Shaping an antibody Fv against UmuD

The target was the error-prone repair protein UmuD from Hydrogenophilus, or possibly one domain of it: MYSTGFPSPAEHEWEKPLSLDRYLIAHPLATFFMRVGGDSLIAHGIHPGDILIVDRAVTPKVGDWVIAVEAGSFAVRCVERGQPLMVWGVVVGIARKLR

The starting binder was an antibody Fv with a heavy and a light chain: VH: QVQLQQSDAELVKPGASVKISCKASGYTSSNFFLHWVKQKPEQGLEWIGYIQPNDGLTKYNEKFKGKATLTADKSSSTAYMQLNSLTSEDSAVYFCKMIPRDYWGQGTTLTVSS VL: DIVMTQSQKFMSTSLGNRVSVTCKASQNIGKYLAWFQQKPGQSPKTLIYSASKRFSGVPDRFTGSGSGTDFTLTINNVQSEDLAEYFCQQELSPPDTFGGGTKLEIK

Folding the sequences together gives this model.
Amino acid sequence: MYSTGFPSPAEHEWEKPLSLDRYLIAHPLATFFMRVGGDSLIAHGIHPGDILIVDRAVTPKVGDWVIAVEAGSFAVRCVERGQPLMVWGVVVGIARKLR
Amino acid sequence: QVQLQQSDAELVKPGASVKISCKASGYTSSNFFLHWVKQKPEQGLEWIGYIQPNDGLTKYNEKFKGKATLTADKSSSTAYMQLNSLTSEDSAVYFCKMIPRDYWGQGTTLTVSS
Amino acid sequence: DIVMTQSQKFMSTSLGNRVSVTCKASQNIGKYLAWFQQKPGQSPKTLIYSASKRFSGVPDRFTGSGSGTDFTLTINNVQSEDLAEYFCQQELSPPDTFGGGTKLEIK
């Protein structure tokens, strides 16, 4: 229904403005934010200071990044086949301020 | 092991403010949620809100906005809840609770008496 | 707000019996439900998280079941130390509301 880059209410088209909340957050009431503290995941594009957007209503699948609970602490993990995790929520996006 | 130690019981007058503390010990991660819960014997348990001490991010139950203010001091591993404009309806036991460890503090009894 | 309802405020049973405490959510919360036990004069203790997973150190006679809107805590072989109040709580989205509690009495 919507297209980006054409914000015109002309004759027969309807377009909504891009909202990062709408783009990144499918389940606002089940979404949490967590800051990355370490640098061990830089090779995977996850940097210290990043805000992870965590959705607890999404079902994890192989290849997802997740917040897992390990020994009573949160940890950032990738879901791998045959490797059980105690998933707390799925990382659905990352926000990084460059300034 | 992990412990949540709350400050001692308080007896205060209506209209005053109080600051209840919750100190975490034995937990080394900086990423966690610290939840606050109110309990009155006849009214059960009410969720007040949480704080993420690492960033100071908070979420409040709308019922407690303006009543409760959640803060944290990372250097002392202590979270605080300030309750303002106290009335007899604020008399309760208040608990802190850590997530993901899911451990509860011992509770702090607040009595507001005129 | 998601309303959590425990329809039975009081329950009475005998040692060794099986009891079921129910909890209903006003909307679908998936499996994001926890059960707590609170003994008189004590802080709550987590029994069950994610609807059915026992917390560390909780006896296996406590089991949780259900998903969506209808949840049950089952206590098998009730022991005298199970004299307590039992609460459910949804953990899907703030405010993380509680049920009204069910007080279990041992005859």

The site combined strand residues of the target, including F32, M34, R35, F74 and W88, with loop residues such as R56, A57 and G72. Numbering runs sequentially along each chain, without an antibody scheme. All structures and binding effects here were computed, and however reasonable they look, none was measured.

The first step, heavy I99E, was predicted to help binding. The isoleucine, in CDR-H3, had only grazed target F74 and W88. Glutamate formed a salt bridge with target R56, and both hydrogen-bonded to and packed against W88. A carboxylate probably suited this spot because an arginine and a tryptophan could each donate to it. This variant became the running best.

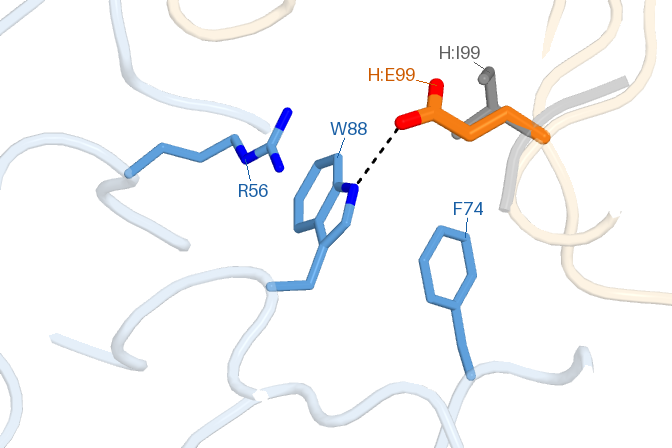
Heavy I99E beside target R56, F74 and W88, with the old side chain in gray, the new one in orange and target residues in blue. Here and below, any dashes link polar atoms that lie close in one sampled model; only those that persist from model to model count as bonds in the text.

Heavy F33M was a predicted loss for binding. In CDR-H1, the phenylalanine had rested against target F32, M34, F74 and W88, whereas methionine reached only F74 and W88. Nearby, heavy N31 traded its hydrogen bond to the target R35 backbone for contacts with F74. A flexible chain apparently covered this hydrophobic patch less well than a broad ring, and heavy F33 stayed.

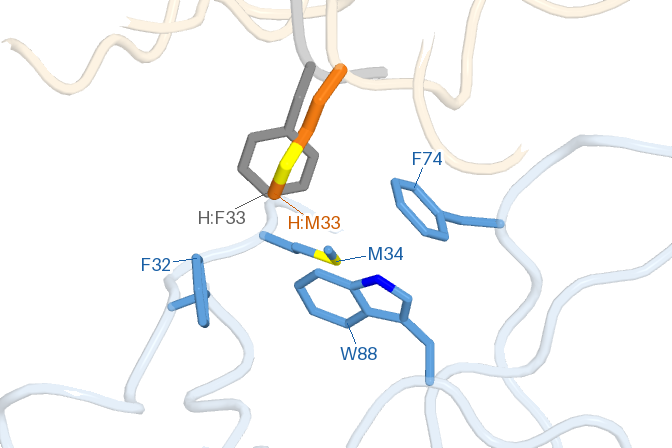
Heavy F33M with target F32, M34, F74 and W88.

Heavy Y27G, F33P and L57S, when placed together in the running best, shifted predicted binding very unfavorably. The variant could not be placed reliably on the target, so its contacts were unknown. It had given up the tyrosine that hydrogen-bonded to the target G72 backbone, the ring on the hydrophobic patch, and a leucine that brushed target F33. The blame could not be divided, and the set was dropped.

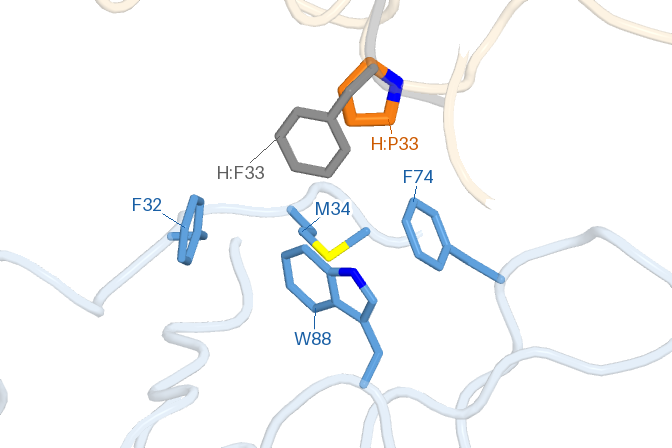
Heavy F33P, laid onto the earlier design's pose, with target F32, M34, F74 and W88.

With heavy R101Q, light Y32L and light L92F, the Fv was expected to associate far less readily than the running best. Glutamine lay against target G72 as arginine had. Light L32 still packed against target R56, but lacked the tyrosine's hydrogen bonds to the backbone of R56 and W88. Light F92 kept target A57 while losing A30 and R56, and heavy E99 stopped packing against W88. The light-chain changes seemed the likelier cause, though neither was tested alone. None of the three was kept.

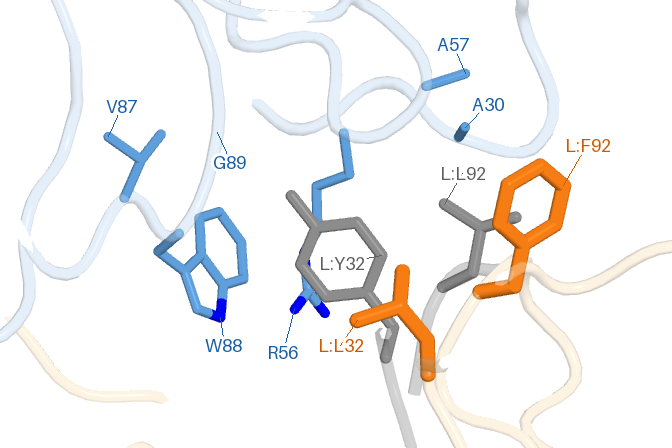
Light L92F and Y32L with target A30, R56, A57 and W88.

For this binder, heavy L57I was predicted to be binding-neutral. In CDR-H2, isoleucine sat more snugly against target F33 than leucine had, but the exchange of similar hydrophobic side chains apparently mattered little. The running best was unchanged.

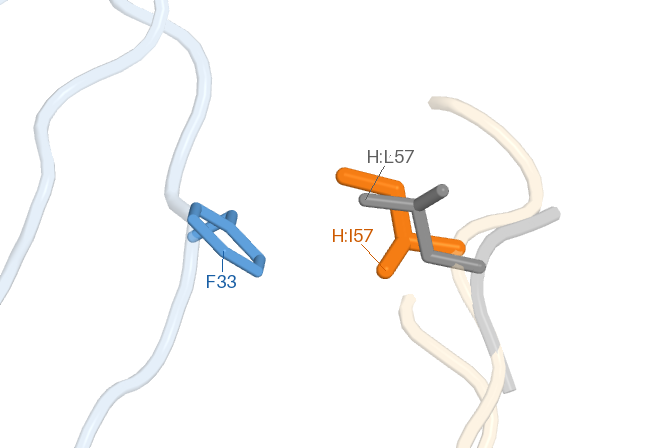
Heavy L57I beside target F33.

Heavy Y27S, N31D and D55T with light Y32M were a large predicted loss for binding. Heavy S27 no longer held target G72, heavy D31 lost the hydrogen bond to the target R35 backbone, and heavy T55 gave up the aspartate's salt bridge to R35. Light M32 merely skimmed target R56 and W88, where tyrosine had bonded to the backbone. Polar anchors had thus vanished across the site, which plausibly explained the result without singling out any one. The variant was discarded.

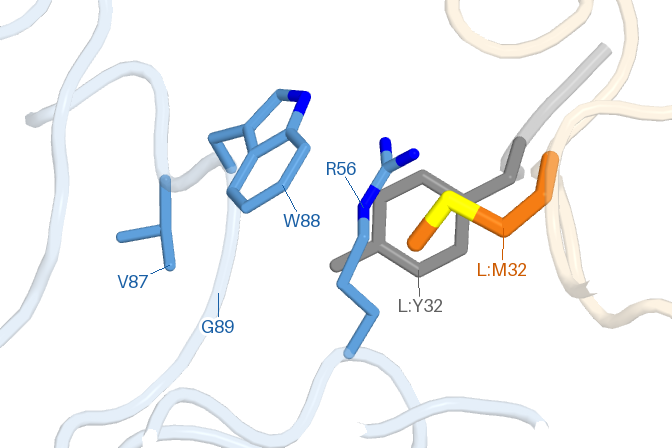
Light Y32M with target R56, V87, W88 and G89.

Heavy L57I, heavy R101I and light G30I, introduced together, shifted predicted binding favorably. Heavy I57 only brushed target F33, and heavy I101 lay against G72 as the arginine had. The new contact came in CDR-L1, where light I30 packed against target A57, which glycine had not steadily reached. Light L92 let go of A57, and heavy N31 lost its bond to target R35. Covering the small, nonpolar alanine may have helped, but the step did not isolate that effect. All three substitutions were carried forward.

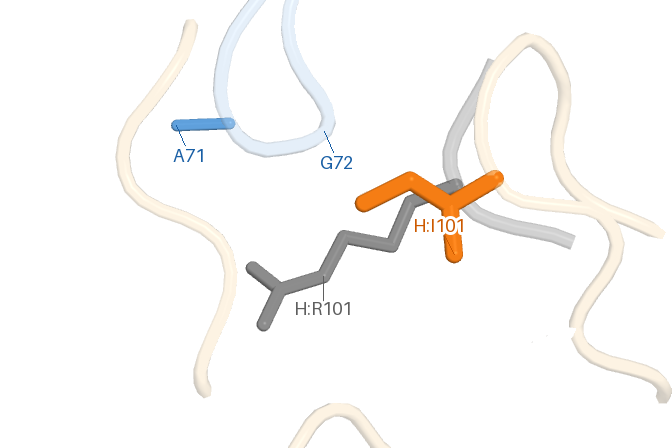
Heavy R101I beside target A71 and G72.

Carrying heavy L34I and I101M with light E91D and P95V, the Fv was expected to associate more readily than the running best. Heavy position 34 and light position 95 made no steady target contact before or after, and heavy M101 stayed against target G72. In CDR-L3, light D91 kept the glutamate's backbone hydrogen bond to target R56 and added a salt bridge, perhaps because the shorter side chain placed its charge better. Heavy N31 gained hydrogen bonds to the target F74 backbone, while losses included the salt bridge from heavy D55 to target R35. The credit belonged to the set, which entered the running best.

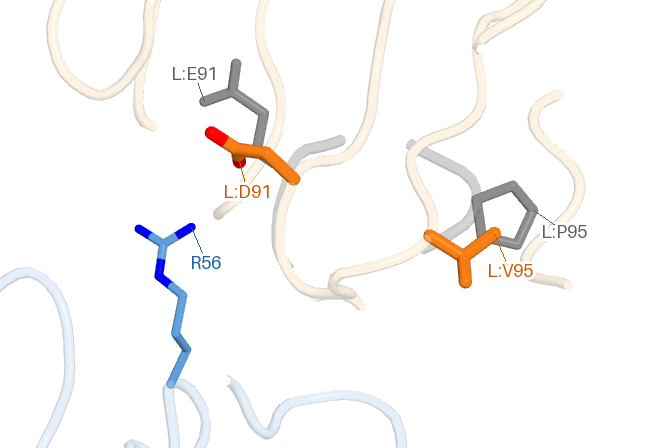
Light E91D and P95V with target R56.

Heavy I57L made no appreciable difference to predicted binding. Isoleucine had lightly touched target F33, R35 and I51, whereas leucine packed against R35. Heavy E99 lost its salt bridge to target R56 without an evident net cost. The position again seemed indifferent between the two isomers, and isoleucine remained.

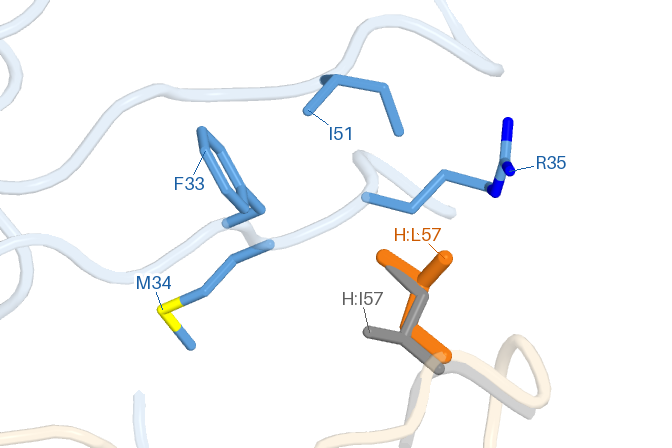
Heavy I57L with target F33, M34, R35 and I51.

Light Q27V was binding-neutral in the prediction. The glutamine had only grazed target L29, and valine made no steady contact, so there was probably little to lose at this edge of the interface. It was not adopted.

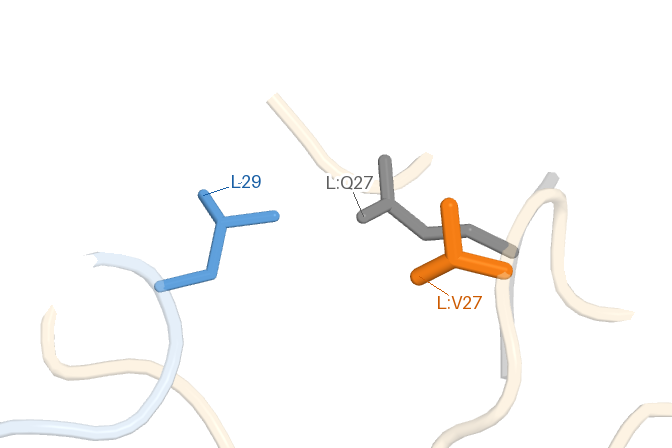
Light Q27V near target L29.

Heavy D55G, light I30V and light P94F, when placed in the running best, moved predicted binding sharply for the worse. Glycine lost the aspartate's hydrogen bond to the target R35 backbone and most of its contact with that residue, and valine fell short of target A57. Light F94 kept the proline's contact with target F32 and added packing and a backbone hydrogen bond with L29, while heavy Q52 and I57 also gained packing. The new contacts evidently did not offset the other changes, and the set was dropped.

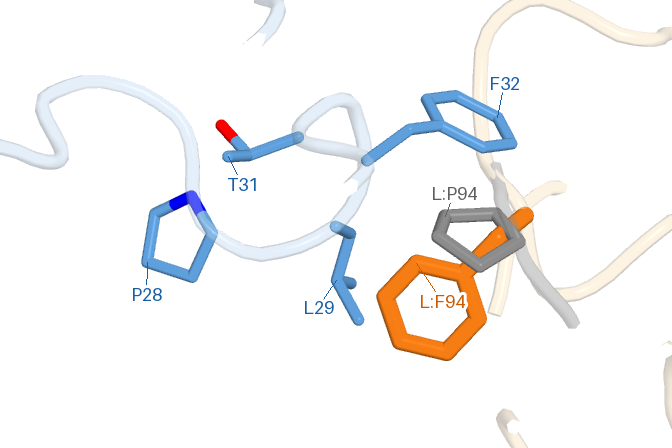
Light P94F with target P28, L29, T31 and F32.

With heavy N31P and F32L and light I30Y and Y49L, association was expected to be far poorer than for the running best. Proline, which has neither a backbone NH nor a polar side chain, lost the asparagine's hydrogen bonds and packing with target F74. Heavy L32 packed against target M34 and F74, where phenylalanine had only brushed F74. Light Y30 kept the contact with target A57, but light L49, in the framework, lost target M86. The broken backbone pairing was a plausible cause, though not an isolated one, and nothing was retained.

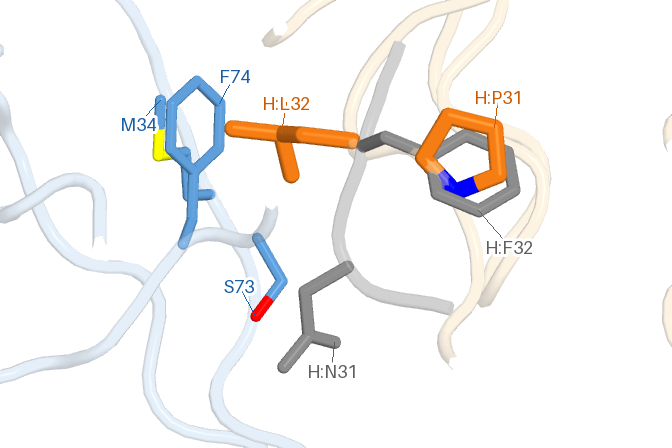
Heavy F32L and N31P with target M34, S73 and F74.

Heavy Q52N was predicted to help this binder. In CDR-H2, glutamine had hydrogen-bonded to the target F33 backbone, whereas the shorter asparagine just brushed F74. Heavy I57 came to pack against target M34, and light Y49 left M86. These contacts did not clearly explain the gain. The substitution joined the running best.

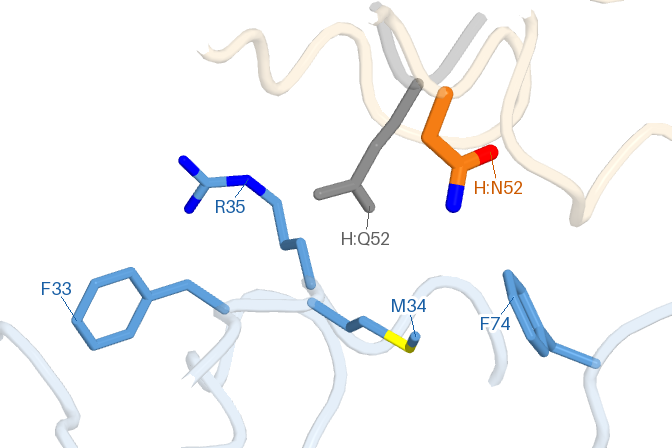
Heavy Q52N with target F33, M34, R35 and F74.

Heavy F33I was a loss for predicted binding. Isoleucine kept target F32 and F74 but missed M34 and W88. Like methionine earlier, it covered only part of the patch, suggesting that hydrophobicity was not enough without the ring's breadth. Phenylalanine stayed.

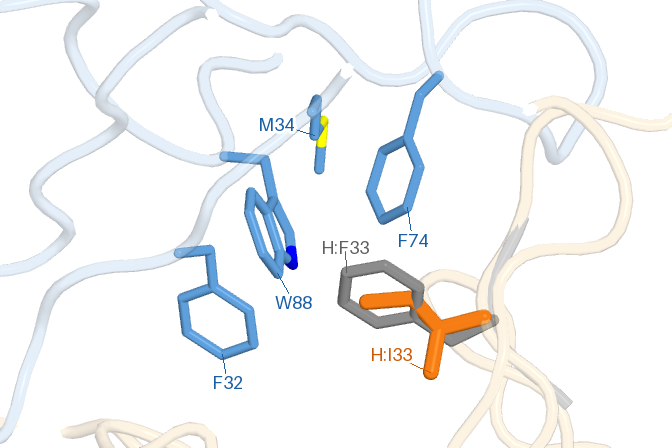
Heavy F33I with target F32, M34, F74 and W88.

Heavy P100E, when placed in the running best, shifted predicted binding strongly in the unfavorable direction. The CDR-H3 proline had nestled against target V69, G72, S73 and F74, and glutamate kept only V69. The Fv shifted on the target, with heavy N31 losing its hydrogen bonds to F74 and heavy Y27 its packing against G72. Unlike its neighbor heavy E99, this glutamate found no charged partner, and it probably also loosened a loop that proline had stiffened. It was not kept.

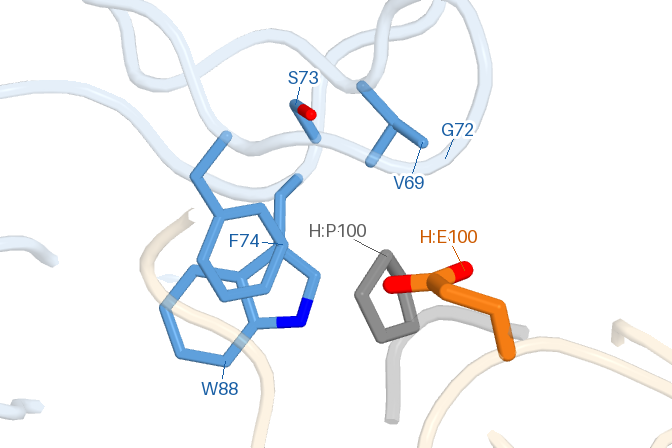
Heavy P100E with target V69, G72, S73, F74 and W88.

The overall best carried heavy L34I, Q52N, L57I, I99E and R101M, and light G30I, E91D and P95V. It was predicted to bind far better than the start, with a confidently modelled interface.

Its sequence was: VH: QVQLQQSDAELVKPGASVKISCKASGYTSSNFFIHWVKQKPEQGLEWIGYINPNDGITKYNEKFKGKATLTADKSSSTAYMQLNSLTSEDSAVYFCKMEPMDYWGQGTTLTVSS VL: DIVMTQSQKFMSTSLGNRVSVTCKASQNIIKYLAWFQQKPGQSPKTLIYSASKRFSGVPDRFTGSGSGTDFTLTINNVQSEDLAEYFCQQDLSPVDTFGGGTKLEIK

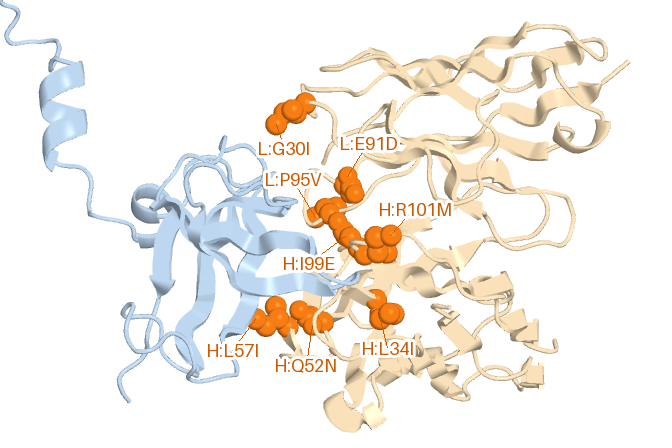
The whole final complex, with the target in pale blue, the binder in pale orange and side chains that differ from the start as orange spheres.

For this target, the predictions favored an aromatic ring at heavy 33 across target F32, M34, F74 and W88, a compact proline at heavy 100 against the target's V69 and G72 to F74, and glutamate at heavy 99 beside target R56 and W88. Asparagine was preferred to glutamine at heavy 52. Evidence from combined substitutions also supported aspartate at light 91 and tyrosine at light 32 for target R56, asparagine at heavy 31 for the F74 backbone, aspartate at heavy 55 for R35, tyrosine at heavy 27 for G72, and isoleucine at light 30 for A57. Heavy 57 and light 27 tolerated the single changes tried. The predictions argued against narrower hydrophobic residues at heavy 33, an acid at heavy 100, and stripping away the side chains that hydrogen-bonded to the target's backbone.